The binder covers a largely helical surface of Babesia V-type proton ATPase subunit G, where two stretches of the chain present hydrophobic side chains among charged ones, along with an adjoining loop. The binder is an 89-residue miniprotein with three helices. All structures here are computer-generated, and all effects on binding are predicted from them rather than measured.

Target: MSATKGSNALIQQLLKAEEEAEAIVKRAKENRVKLLNEAISAAERDLKEFRENEEQRMMNEYQKESASEDPNMEELEKKSEQHIKDIQERVKMLKDKLVNKLVSATIDIDVKVPDSFKYYSKTQGCI

Starting design: LRRFVESIADRLFVAMLRDDEEAVDRLIAEFQRGVGEHMQDEIRARTRGVRSRRERRRIARDVQREAAREVEAIARRQADRLEAALRHN

A model of the two together, with the target as the first chain:
Amino acid sequence: MSATKGSNALIQQLLKAEEEAEAIVKRAKENRVKLLNEAISAAERDLKEFRENEEQRMMNEYQKESASEDPNMEELEKKSEQHIKDIQERVKMLKDKLVNKLVSATIDIDVKVPDSFKYYSKTQGCI
Amino acid sequence: LRRFVESIADRLFVAMLRDDEEAVDRLIAEFQRGVGEHMQDEIRARTRGVRSRRERRRIARDVQREAAREVEAIARRQADRLEAALRHN
Repeated sequence: MSATKGSNALIQQLLKAEEEAEAIVKRAKENRVKLLNEAISAAERDLKEFRENEEQRMMNEYQKESASEDPNMEELEKKSEQHIKDIQERVKMLKDKLVNKLVSATIDIDVKVPDSFKYYSKTQGCI
Repeated sequence: LRRFVESIADRLFVAMLRDDEEAVDRLIAEFQRGVGEHMQDEIRARTRGVRSRRERRRIARDVQREAAREVEAIARRQADRLEAALRHN
């Protein structure tokens, strides 16, 4: 009874420490997921900003042409539509480049094959 | 792995649009560290109790091949989502 009670108490202390460690790992994983979702949202905001900057650049070119000559709204709209199509084609090409770059990077990772210790347990590899 | 690769893909896409080569290099290094850690953990788990070095090597190659396929699927899906976000506006 006493020995069983002492062993049970030690086991309960180990289980509680394990539970606390598991909770810390779970919270860290949850924080990582939250940070990753925030990064995705930030990327979406950066894409919107990029698009707005491209629209501003097009507007500046339009204002320069209007100051130089009589505006041709049909021709300027046609230029704007072509610029948007150029951006869309660039994005399409970047999709393939992105995928290929990440796949190549994965293949380039130098993975190490675990060495089952054939050596006696007191080898130098314990450092 | 999925959420980590999704985050990297999104940030890498933006960096490539901006022609920010320094950001691209940093993101690739971060990607390789994270995926490498994931692959090493998976290899360790699958090789537990496997005494043949030949078989452990085969397992490692399989894990890397599986990771590459998974990365490709995730990256393509994210690139499509980001393209759609640009086109929507």

Each trial makes substitutions in the template, the best design so far, and is compared with it. Substituted residues always belong to the binder.

Problem 1. On helix 2, binder Phe31 rests against target Leu102, Ala105 and Thr106, while on helix 3 Ala68 grazes target Val103, Thr106 and Ile107. What follows from glycine in place of Phe31 and glutamate in place of Ala68?

Solution. The pair is computed to be unfavorable. Gly31 keeps no steady contact, Glu68 meets target Ile107, and binder Gln64 loses hydrogen bonds to the target backbone. Glycine may loosen the helix, or the charge may suit its hydrophobic neighbor poorly; the trial cannot separate these.

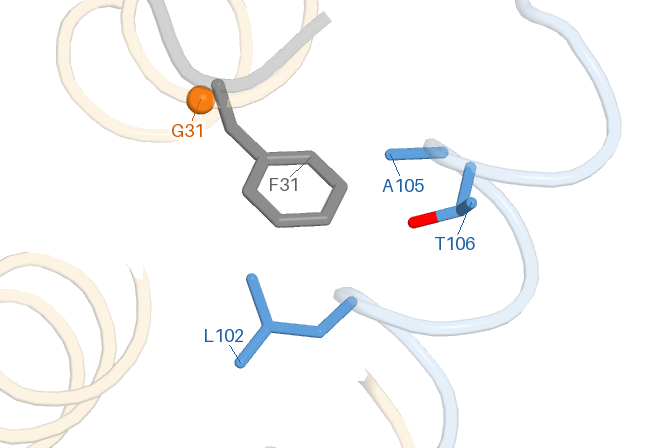
Glycine (orange) in place of Phe31 (gray), with target Leu102, Ala105 and Thr106 in blue. In every panel, a dashed line is a polar contact in that particular model; the discussion ignores those that don't recur across predictions.

Problem 2. What does histidine in place of Phe31 do alone, facing the same target residues?

Solution. The prediction is essentially unchanged. His31 lies against target Leu102 and hydrogen-bonds to its backbone and to Thr106, perhaps offsetting the lost contact with Ala105.

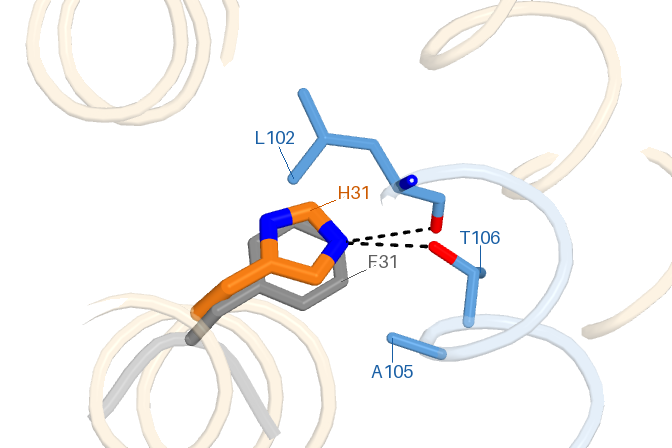
Histidine in place of Phe31, with target Leu102, Ala105 and Thr106.

Problem 3. Met16 on helix 1 contacts target Leu94, Lys97 and Leu98, and Asp80 on helix 3 forms a salt bridge with target Lys95. How do asparagine in place of Met16 and valine in place of Asp80 fare?

Solution. They come out behind in the prediction. Asn16 retains only target Leu94, and Val80 cannot form the salt bridge. Either reduced hydrophobic coverage or the missing charge pair could be responsible.

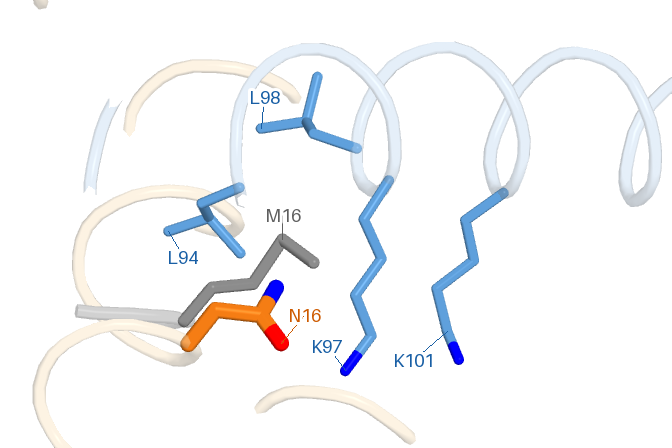
Asparagine in place of Met16, with target Leu94, Lys97, Leu98 and Lys101.

Problem 4. Ala67 on helix 3 just reaches target Thr106, which binder Phe31 also contacts. What happens with tyrosine in place of Phe31 and threonine in place of Ala67?

Solution. The computed result is a tie. Tyr31 preserves the ring's contacts and hydrogen-bonds to target Thr106, against which binder Thr67 now rests. Contacts lost elsewhere may cancel these additions.

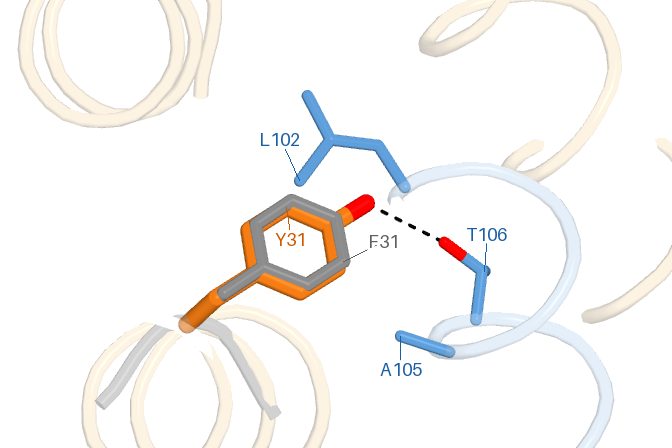
Tyrosine in place of Phe31, with target Leu102, Ala105 and Thr106.

Problem 5. On helix 1, Asp10 skims target Ile40 and Ala43, and Arg11 skims target Ala39 and Ala43. What is the effect of tyrosine in place of Asp10 and lysine in place of Arg11?

Solution. Predicted binding stays about level. Tyr10 covers target Ala39 and Ala43, hydrogen-bonding to the former's backbone, while Lys11 has no steady partner. Binder Arg3 and Asp19 lose polar contacts, possibly balancing the gain.

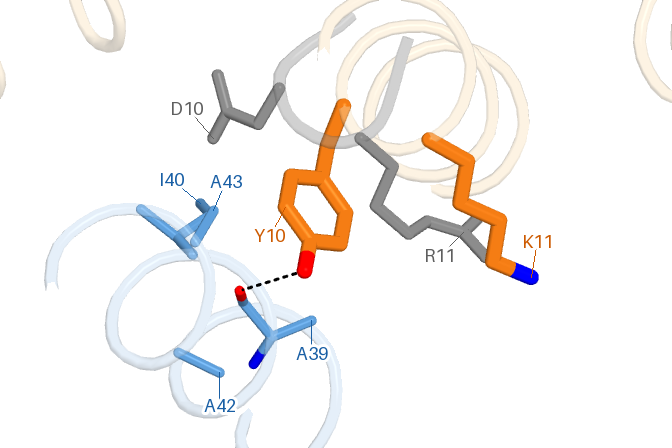
Tyrosine in place of Asp10 and lysine in place of Arg11, with target Ala39, Ile40, Ala42 and Ala43.

Problem 6. Near the end of helix 3, Leu82 leans on target Leu47, and binder Ala85 has no steady contact. What comes of alanine in place of Leu82 and isoleucine in place of Ala85?

Solution. The pair comes out far ahead in the prediction and enters the template. Ile85 settles against target Glu44 and Leu47 and makes a backbone hydrogen bond with Arg51, while Ala82 scarcely reaches the target. Moving hydrophobic bulk one helical turn along probably fits this surface better, though neither substitution can be credited alone.

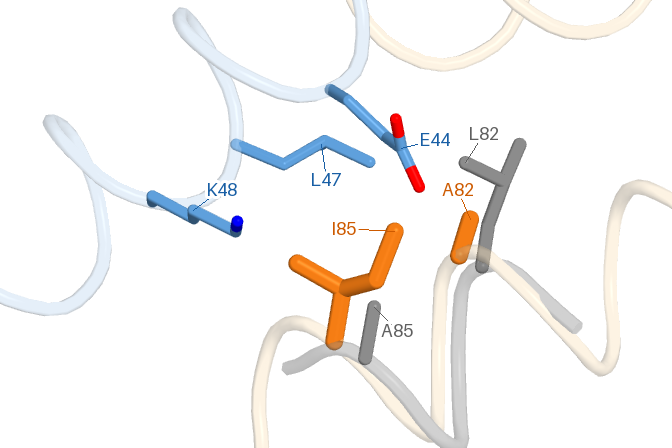
Isoleucine in place of Ala85 and alanine in place of Leu82, with target Glu44, Leu47 and Lys48.

Problem 7. Arg3, early in helix 1, hydrogen-bonds to target Asn37. How does leucine in place of Arg3 compare?

Solution. It is computed to be favorable and is carried forward. Leu3 gives up the hydrogen bond but nestles against target Val33, Leu36 and Asn37. This mostly nonpolar patch seems to suit a compact hydrophobic side chain better than a long, charged one.

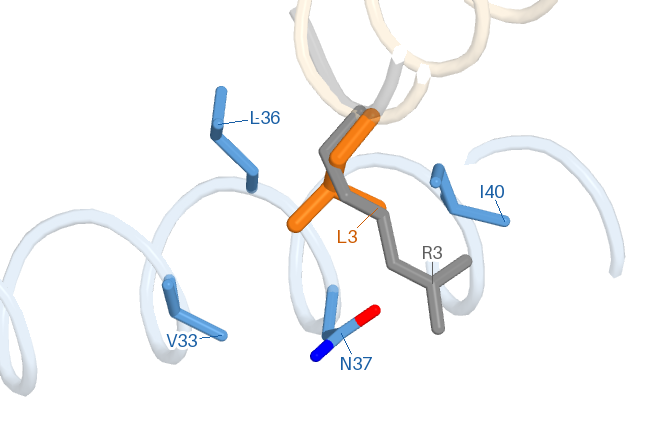
Leucine in place of Arg3, with target Val33, Leu36, Asn37 and Ile40.

Problem 8. Binder Ala67 lightly brushes target Thr106. What does serine in place of Ala67 do?

Solution. The prediction hardly moves. Ser67 remains at the edge of contact, so its hydroxyl apparently finds little to do.

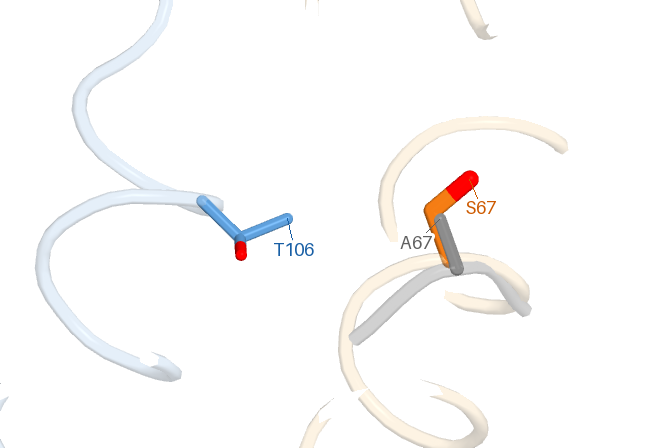
Serine in place of Ala67, with target Thr106.

Problem 9. Binder Phe31 still covers target Leu102, Ala105 and Thr106. What about serine in place of Phe31?

Solution. The substitution is computed to be neutral. Ser31 only grazes target Leu102, which binder Ile8 now contacts, perhaps in compensation. The ring thus appears dispensable, suggesting that its loss alone does not explain the first trial.

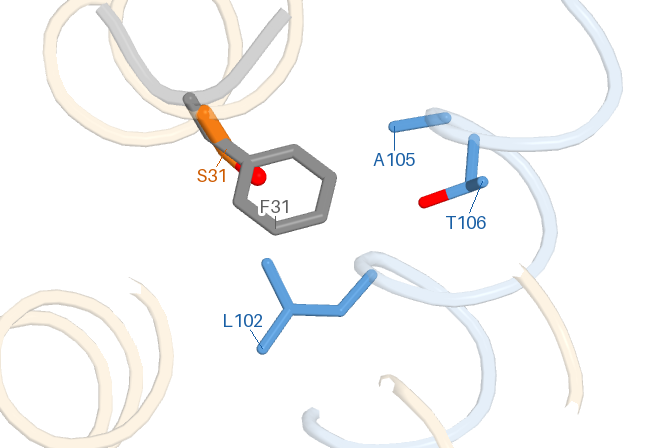
Serine in place of Phe31, with target Leu102, Ala105 and Thr106.

Problem 10. Glu72 on helix 3 lies against target Val103. How does lysine in place of Glu72 fare?

Solution. It comes out even in the prediction. Lys72 keeps the contact, which probably depends on the side chain's carbon stretch rather than its charge.

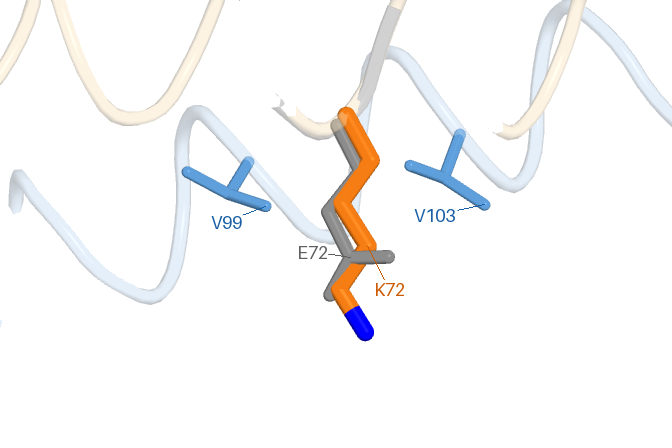
Lysine in place of Glu72, with target Val99 and Val103.

Problem 11. Binder Leu3 contacts target Val33, Leu36 and Asn37, and binder Glu72 contacts target Val103. What follows from tyrosine in place of Leu3 and phenylalanine in place of Glu72?

Solution. The pair is computed to be strongly unfavorable. Tyr3 keeps the same partners and Phe72 adds target Val99, so the contacts do not explain the drop. One or both rings may fit awkwardly.

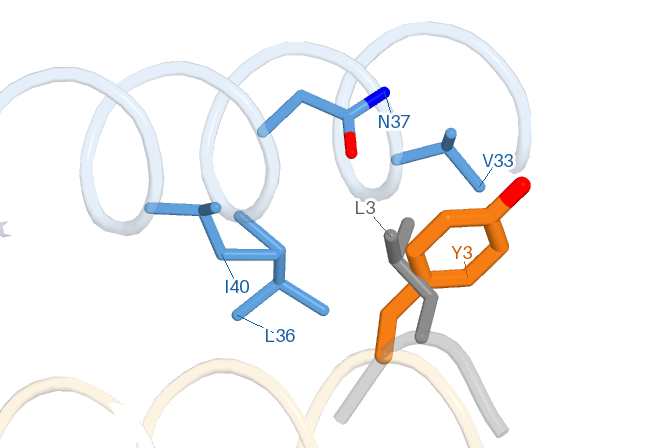
Tyrosine in place of Leu3, with target Val33, Leu36, Asn37 and Ile40.

Problem 12. Ala9 on helix 1 grazes target Leu98 and Leu102, while Arg56 on helix 3 hydrogen-bonds to the backbone of target Pro114. What happens with glycine in place of Ala9 and serine in place of Arg56?

Solution. In the prediction, the design falls far behind. Gly9 stays in faint contact, and the short Ser56 loses the hydrogen bond. A looser hold on the target loop, a helix destabilized by glycine, or both could account for this.

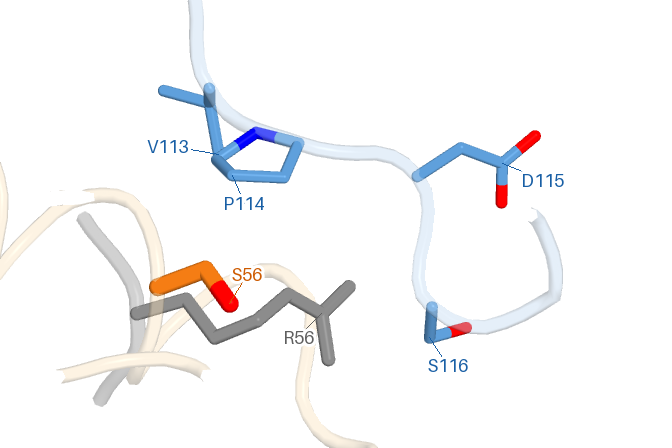
Serine in place of Arg56, with target Val113, Pro114, Asp115 and Ser116.

Problem 13. Thr47 on helix 2 just reaches target Pro114. What is the effect of serine in place of Thr47?

Solution. No clear change is computed. Ser47 is equally peripheral, so the missing methyl group probably contributes little.

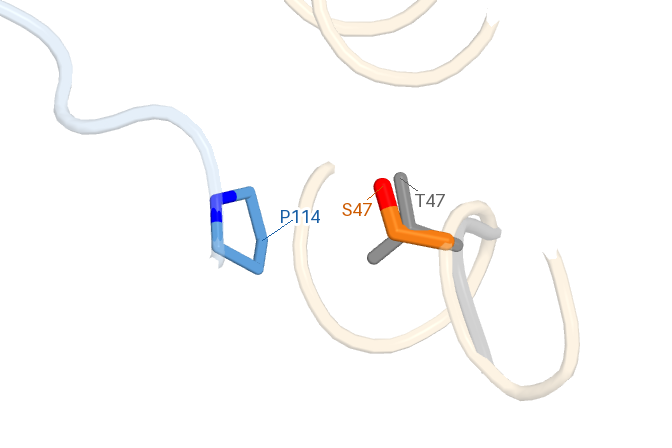
Serine in place of Thr47, with target Pro114.

Problem 14. Met39 on helix 2 rests on target Ile109 and Val111, and Gln64 on helix 3 hydrogen-bonds to the target backbone at Thr106, Ile107 and Ile109. How do lysine in place of Met39 and aspartate in place of Gln64 fare?

Solution. They come out about level in the prediction. The old contacts vanish, Lys39 hydrogen-bonds to the backbone of target Thr106, and Asp64 sits near the like charge of target Asp110. The contacts do not explain why this costs so little.

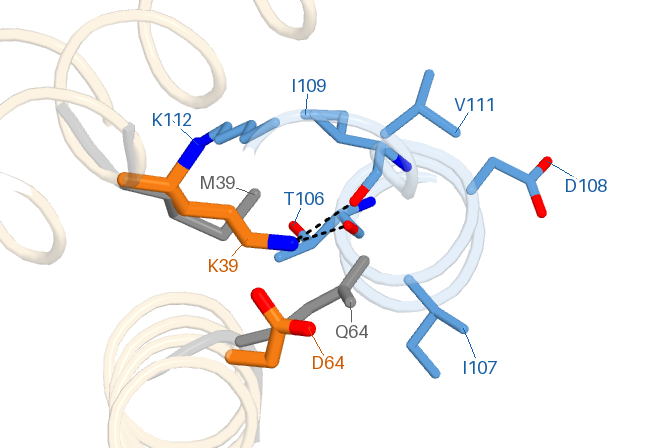
Aspartate in place of Gln64 and lysine in place of Met39, with target Thr106, Ile107, Ile109 and Val111.

Problem 15. On helix 1, Phe4 meets target Leu36, and Leu12 meets target Leu98 and Leu102. What comes of tyrosine in place of Phe4 and methionine in place of Leu12?

Solution. Modelled binding is much the same. Tyr4 largely withdraws from its partner, while Met12 keeps both target leucines, plausibly because it is similarly hydrophobic.

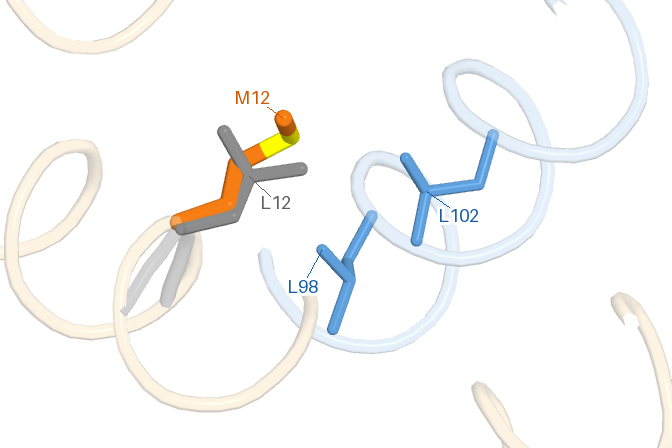
Methionine in place of Leu12, with target Leu98 and Leu102.

Problem 16. Arg76 on helix 3 lies against target Val99. What does asparagine in place of Arg76 do?

Solution. The effect is computed to be negligible. Asn76 reaches the same valine, so neither length nor charge seems necessary here.

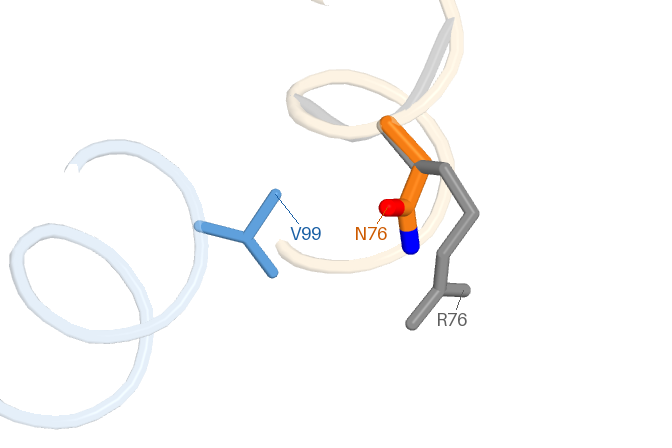
Asparagine in place of Arg76, with target Val99.

Problem 17. With binder Glu72 against target Val103, how does methionine in place of Glu72 compare?

Solution. Neither comes out ahead in the prediction. Met72 holds the same contact, as lysine does, suggesting that various flexible side chains serve equally.

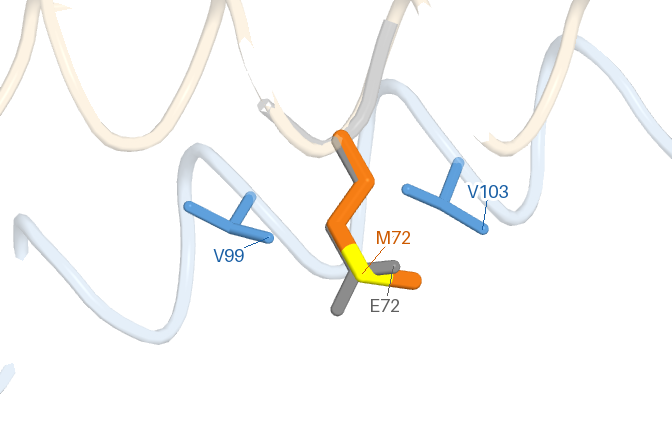
Methionine in place of Glu72, with target Val99 and Val103.

Problem 18. Gln32 on helix 2 contacts target Ala105 and Ile109 and hydrogen-bonds to the former's backbone. What happens with isoleucine in place of Gln32?

Solution. The prediction shows no real difference. Ile32 keeps only target Ile109, which suggests that the hydrogen bond adds little net benefit.

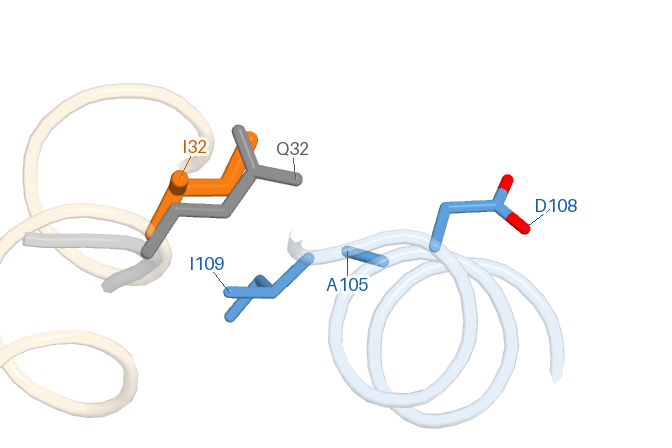
Isoleucine in place of Gln32, with target Ala105, Asp108 and Ile109.

The best design overall is the template from trial 7, with leucine in place of Arg3, alanine in place of Leu82 and isoleucine in place of Ala85. It comes out far ahead of the start in the prediction, with a confidently modelled interface.

Final design: LRLFVESIADRLFVAMLRDDEEAVDRLIAEFQRGVGEHMQDEIRARTRGVRSRRERRRIARDVQREAAREVEAIARRQADRAEAILRHN

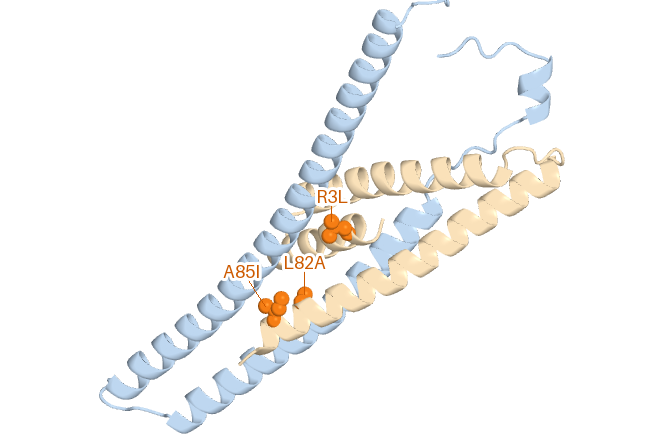
The final complex, with the target pale blue, the binder pale orange and side chains that differ from the start as orange spheres.

The predictions favor aliphatic side chains against the target stretch from Val33 to Leu47: leucine at binder position 3, and isoleucine at 85 together with alanine at 82. Binder Leu12, Phe13, Met16 and Leu17 provide a hydrophobic face for target Leu94, Leu98 and their neighbors, flanked by salt bridges such as that of binder Asp80 with target Lys95, while binder Arg56 reaches the loop. Binder positions 31, 32, 47, 67 and 76 accept other side chains, as do 39 and 64 together, and 72 accepts flexible ones regardless of charge.

The changes to avoid are known only as pairs: aromatic rings at binder positions 3 and 72, glycine at 9 with serine at 56, glycine at 31 with glutamate at 68, and asparagine at 16 with valine at 80. On this surface, the predictions reward well-placed hydrophobic bulk more than added hydrogen bonds.